Engineer: The target is a bacterial GlxA family transcriptional regulator with an amidase domain, possibly just one domain of it: MSAVGITPATWVEEARVSAARHLLEQGSEAPKQVAAHCGFADADVLRRAFVRHVGVTPAEYRKRFATISE

The starting binder is a nanobody: QVQLQESGGGLVMTGGSLRLSCAVSGRTFSILAVAWFRQAPGKEREFVSGMSWLSGSTYSADSVKDRFTISRDKTKNTVYLQMNSLKPEDTAVYYCAAMLATGPGLGVRPEDYDYWGQGTQVTVSS

In silico complex, binder last:
């Protein structure tokens, strides 16, 4: 399909970021482990994708969530 | 480690509606997405509609996006495909499939999916 519109890659990327959010909320796995479990090539790829969809870094997200859930 | 079982197929007239169900069980926490595929006689399996397991966001093939809706009942771990305004060309075996988070693909090819149901026949008559 055209790279201009909504693509399967964009849909799957959102799905991987959603899985990463879930892992960040549940535990203390390092970014490398979170990336691997969610199908990202490395932690930097995860970080960039996460910021695109969530608006903050994985580390910042975890800090904010940990403060709330304690 | 994930099991999928489709139901709800059958014979329906052109213009009619049908709802397919896919019961998902096993280690569901590892699922990235669930999607419906279909295969008509003599054709390759083709992507129909998919849903992100955790967020619920969806993606559908252009040929069905205005007529088919994928949805999920989280309490039952069941994914549905509501098919409206059915046409004879929708006749096919419909498969439910699950893609794991660590899977390598873009989510629209059969080889991107790790677990498959047995399929359910949908026949749309004139």

Analyst: All structures and outcomes here are computed predictions, and none has been confirmed by experiment.

Engineer: Numbering sequentially along each chain, the binder's Y59 sits in CDR2 and rests against target I6, T7, P8 and W11. Is Y59G bad news for binding?

Analyst: Yes, predicted binding falls sharply, and the model finds no reliable pose. Glycine removes the whole ring, which probably leaves that largely nonpolar patch uncovered. The starting design remains our template.

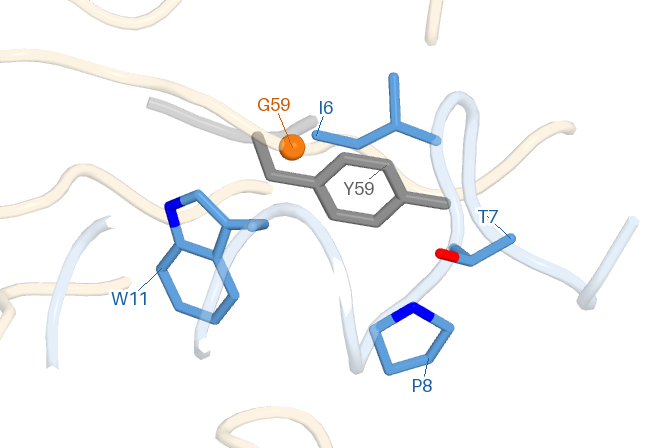
Y59G is shown with the old side chain in gray, the new residue in orange, and target I6, T7, P8 and W11 in blue. Dashes in these pictures mark polar contacts in a single prediction; the text goes by what most predictions agree on, which may be fewer bonds.

Engineer: If Y59F were made against those same four residues, would you call the binder stronger or weaker?

Analyst: Neither; it is predicted to be comparable, so the template keeps Y59. Phenylalanine covers the same patch, which suggests that the ring does the work and the hydroxyl is dispensable.

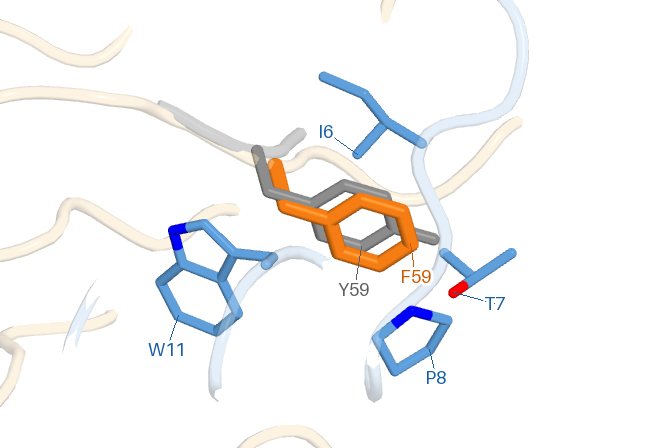
Y59F is shown with target I6, T7, P8 and W11.

Engineer: G107 in the binder's CDR3 only grazes target W11 and V12. Would dropping G107W from the panel mean missing a better binder?

Analyst: No, drop it; modelled binding declines steeply. No dependable pose emerges, so I can only infer that the indole has no room there, or that the loop needs glycine's backbone freedom.

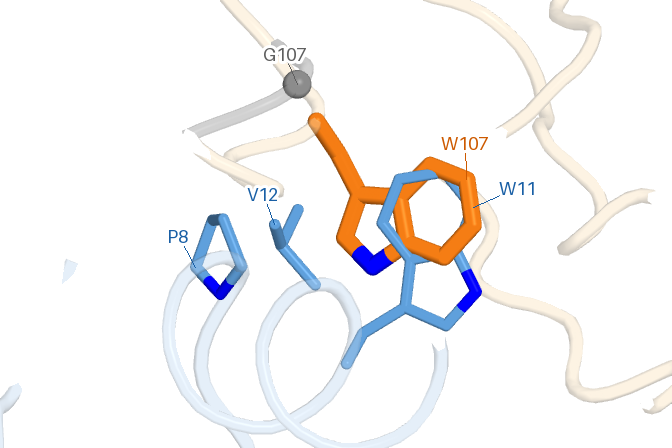
G107W is laid onto the earlier design's pose, with target P8, W11 and V12.

Engineer: G50 in CDR2 just brushes target W11. How does the G50D candidate stack up against the template?

Analyst: Far behind it in predicted binding, with no convincing placement on the target. Aspartate would probably bury a charge beside the tryptophan, giving up water with little in return.

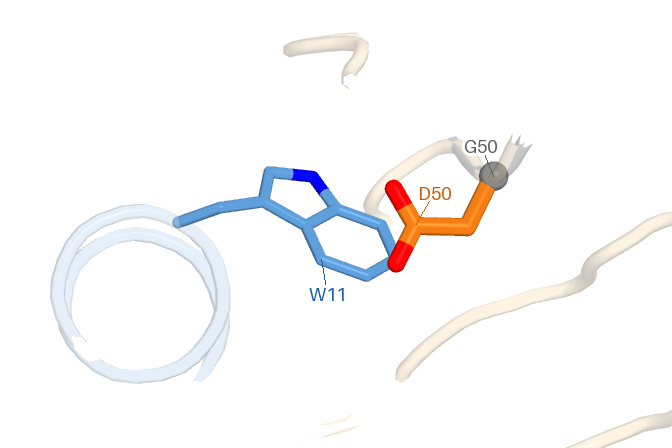
G50D is laid onto the earlier design's pose, with target W11.

Engineer: Back at binder Y59, which covers target I6, T7, P8 and W11, is Y59W bad news?

Analyst: Yes, binding is expected to weaken, and the pose becomes uncertain. Since phenylalanine is tolerated while glycine and tryptophan are not, the site seems to suit a single six-membered ring.

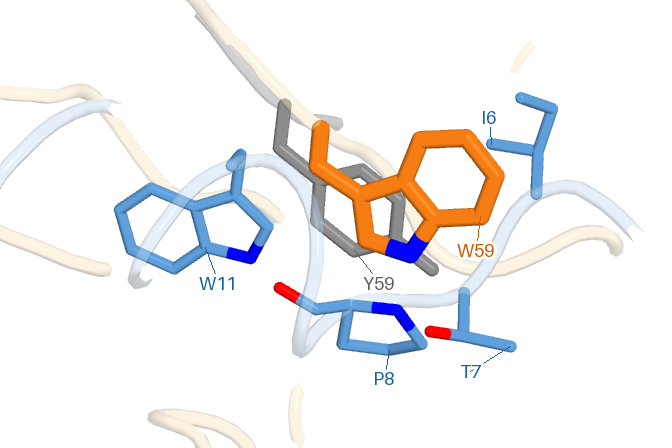
Y59W is shown with target I6, T7, P8 and W11.

Engineer: S52 in CDR2 lies against target A15. Would S52D make the binder stronger or weaker?

Analyst: Much weaker, by the prediction, and the complex has no trustworthy arrangement. A small neutral serine can sit close to the target helix, where a larger, charged group is probably hard to accommodate.

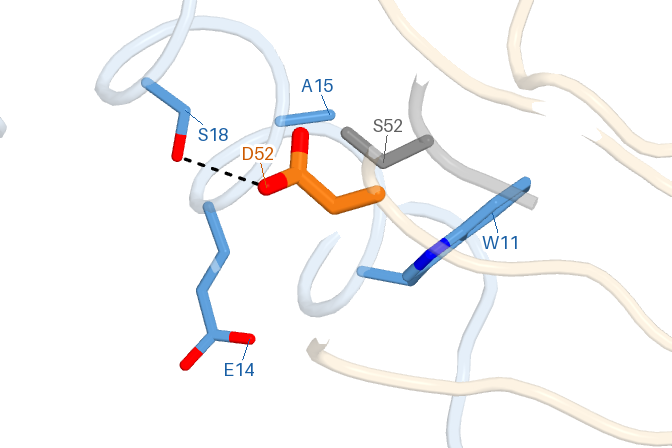
S52D is shown with target W11, E14, A15 and S18.

Engineer: Y113 in CDR3 makes only glancing contact with target W11. If I drop Y113V, do I miss a better binder?

Analyst: Yes, keep it; it is predicted to bind better and becomes the template. Valine itself has no lasting contact with the target. Elsewhere, binder M99 now meets target V12, binder V108 reaches target W11, and binder A101 forms a backbone-to-backbone hydrogen bond with target G39. The binder's framework residue F47 loses its contact with W11. The benefit looks indirect: a smaller side chain may let CDR3 settle more closely onto the target.

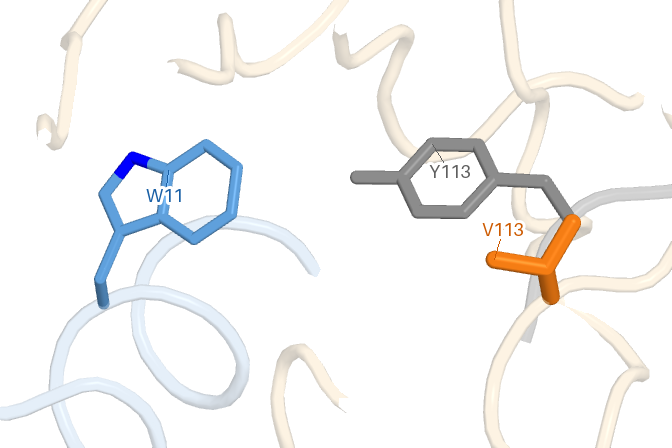
Y113V is shown with target W11.

Engineer: In this template, L54 in CDR2 leans on target A19 and H22. How does L54Y compare?

Analyst: It comes out ahead in modelled binding and is carried forward. Tyrosine keeps both contacts and adds target S18, while binder S52 gains a hydrogen bond to that same serine. The flat ring probably covers this stretch of helix more fully than leucine, and aromatic rings often pair well with histidine.

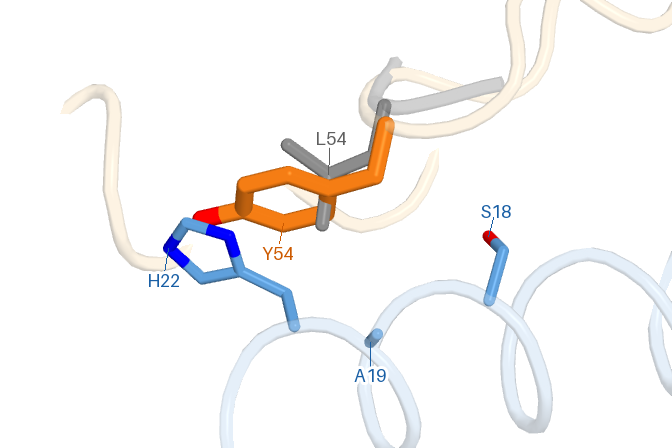
L54Y is shown with target S18, A19 and H22.

Engineer: A101 in CDR3 has backbone hydrogen bonds with target R16 and G39. Is A101V bad news for binding?

Analyst: No, neither good nor bad in the prediction, so A101 stays. Valine retains both bonds. Because they run through the main chain, a slightly bigger side chain apparently makes little difference.

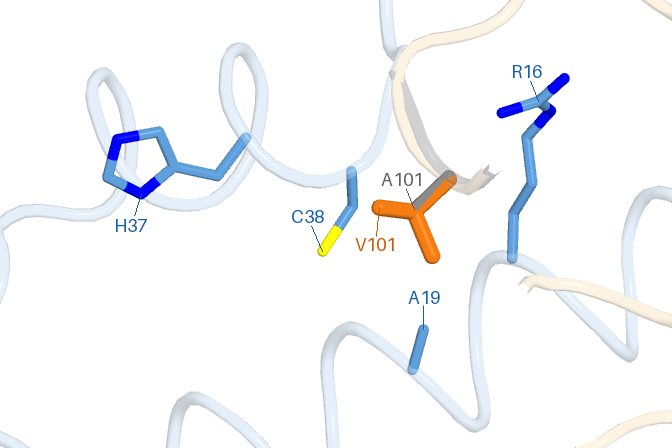
A101V is shown with target R16, A19, H37 and C38.

Engineer: S57 in CDR2 makes a backbone hydrogen bond to target W11. Would you call the S57F candidate stronger or weaker?

Analyst: Far weaker, as computed. Phenylalanine keeps that bond and presses against target E14, which also gains a hydrogen bond from binder S52. But in CDR3, A101 loses its bonds to target R16 and G39, and M99 leaves target V12. The bulky ring may shift the binder enough to loosen a different loop.

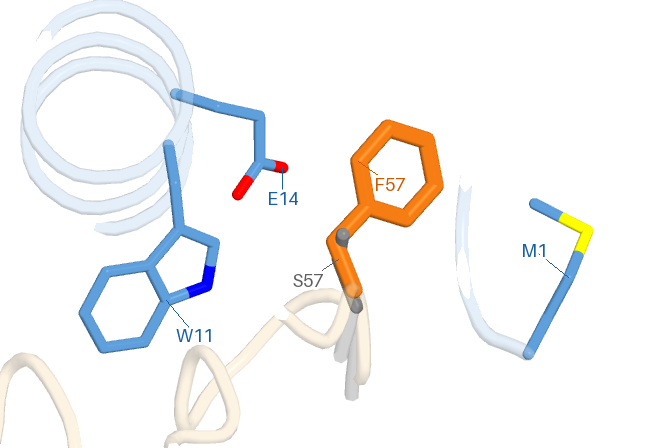
S57F is shown with target M1, W11 and E14.

Engineer: Binder S52 now touches target A15 and hydrogen-bonds to S18. Would skipping S52D on this template mean missing a better binder?

Analyst: No, skip it; predicted binding again drops heavily, with no credible pose. The swaps adopted since do not rescue aspartate. Burial of its charge is a likely cost, and repulsion from target E14 may add to it.

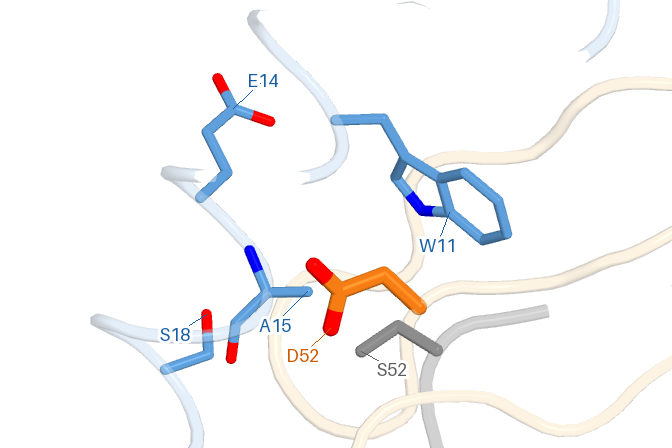
S52D is shown on the updated template with target W11, E14, A15 and S18.

Engineer: A33 in CDR1 sits against target W11. Where does A33I stand relative to the template?

Analyst: Ahead of it in expected binding, so this swap joins the template. Isoleucine touches target V12 and A15 as well as W11, probably filling nonpolar space that alanine leaves open. That seems to outweigh losing the backbone bond from binder S57 to W11 and the contact between binder M99 and V12.

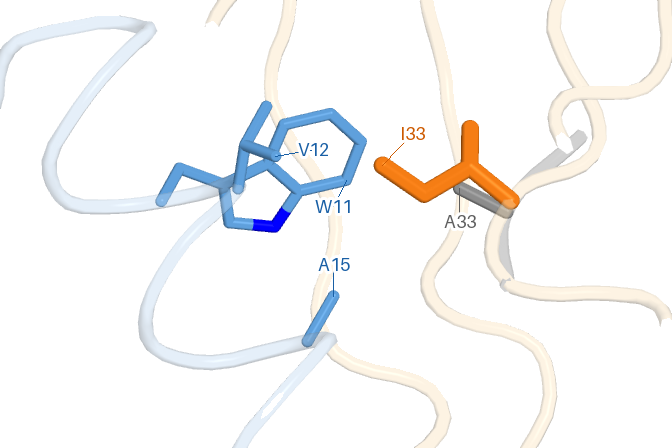
A33I is shown with target W11, V12 and A15.

Engineer: V108 in CDR3 nestles against target P8 and W11. Is V108F bad news?

Analyst: Yes, predicted binding is much worse. Phenylalanine keeps both partners and adds target V12, while binder A101 picks up target C38, so the contacts do not explain the loss. Crowding is possible, since touching more residues need not mean fitting them well.

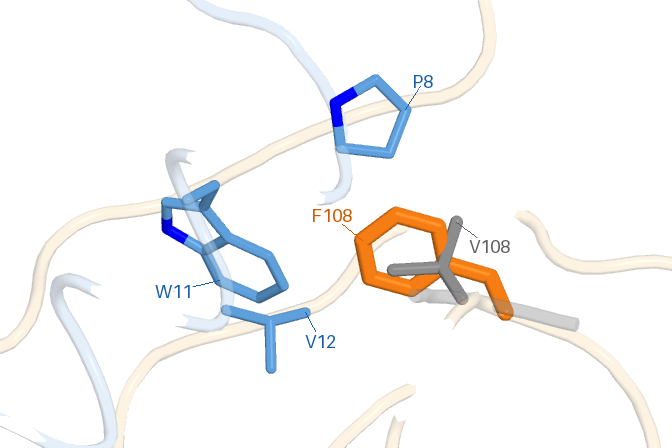
V108F is shown with target P8, W11 and V12.

Engineer: T58 in CDR2 scarcely reaches target W11. With T58I, is the binder stronger or weaker?

Analyst: Neither; modelled binding is comparable, and the template keeps T58. Isoleucine is just as marginal a contact, and binder S57 regains its backbone bond to W11 without evident benefit. This side chain probably contributes little to the interface.

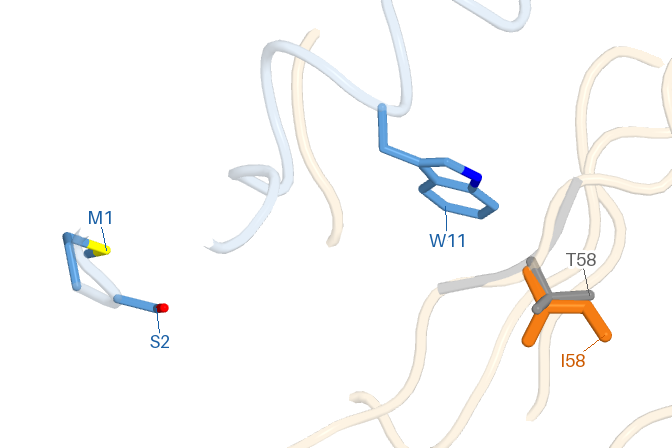
T58I is shown with target M1, S2 and W11.

Engineer: S55 in CDR2 now only skims target S18. Would leaving out S55I cost us a better binder?

Analyst: No, leave it out; binding is predicted to decline. Isoleucine settles against target E14 and S18, while binder S52 loses its hydrogen bond to S18 and binder Y54 loses its contact there. Binder S57 recovers its backbone bond to target W11, and binder M99 returns to target V12, but that is not enough. The branched, greasy side chain may be displacing its neighbours at a polar spot.

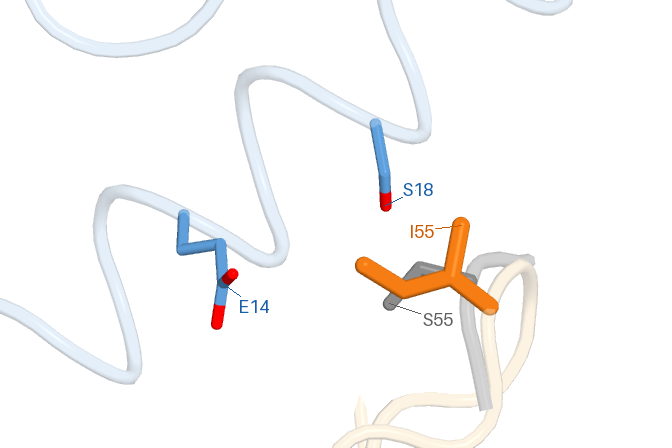
S55I is shown with target E14 and S18.

Engineer: Starting from that same light contact with target S18, how does S55G stack up?

Analyst: Roughly level in predicted binding, so S55 stays. Glycine also hardly meets S18, binder A101 gains target C38, and binder S52 again loses its bond to S18. Losing that bond is therefore unlikely to explain the isoleucine result alone, and bulk is the more plausible cause.

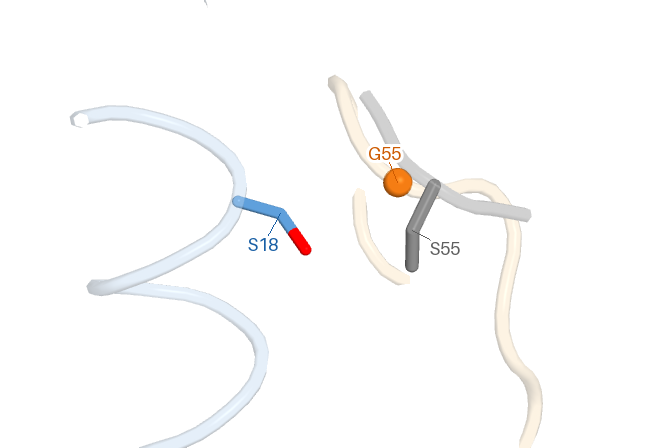
S55G is shown with target S18.

Engineer: Which design is best overall?

Analyst: The one carrying Y113V, L54Y and A33I. It is predicted to bind far better than the start, with a confidently modelled interface. Its sequence is: QVQLQESGGGLVMTGGSLRLSCAVSGRTFSILIVAWFRQAPGKEREFVSGMSWYSGSTYSADSVKDRFTISRDKTKNTVYLQMNSLKPEDTAVYYCAAMLATGPGLGVRPEDVDYWGQGTQVTVSS

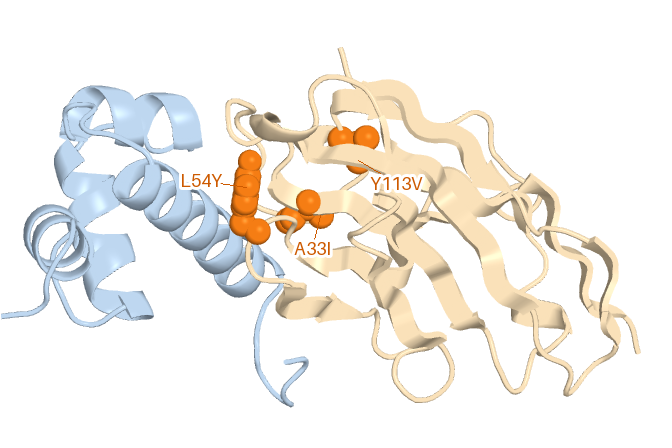
The final complex is shown with the target in pale blue, the binder in pale orange, and the side chains changed by A33I, L54Y and Y113V as orange spheres.

Engineer: What does this target want from a binder?

Analyst: The predictions favor closely fitted nonpolar side chains around target W11. On the binder, that means tyrosine or phenylalanine at 59 to cover target I6, T7, P8 and W11, isoleucine at 33 to span W11, V12 and A15, and a compact valine at 108. Further along the helix, binder L32 meets target A15 and R16, and tyrosine at binder position 54 covers target S18, A19 and H22.

The polar contacts come from small residues and the main chain. Binder S52 hydrogen-bonds to target S18, and binder S57 to target W11 and E14. In CDR3, A101, G103 and G105 hold target R16 through backbone bonds, A101 also bonds to target G39, and T102 rests on target H37. Valine is favored over tyrosine at binder position 113, probably for its effect on that loop.

The predictions argue against aspartate at binder positions 50 and 52, phenylalanine at 57 and 108, tryptophan at 107, isoleucine at 55, and either removing or enlarging the ring at 59. They favor added bulk at 33 and 54, where there appears to be room, and small side chains at 50, 52, 55, 57 and 107.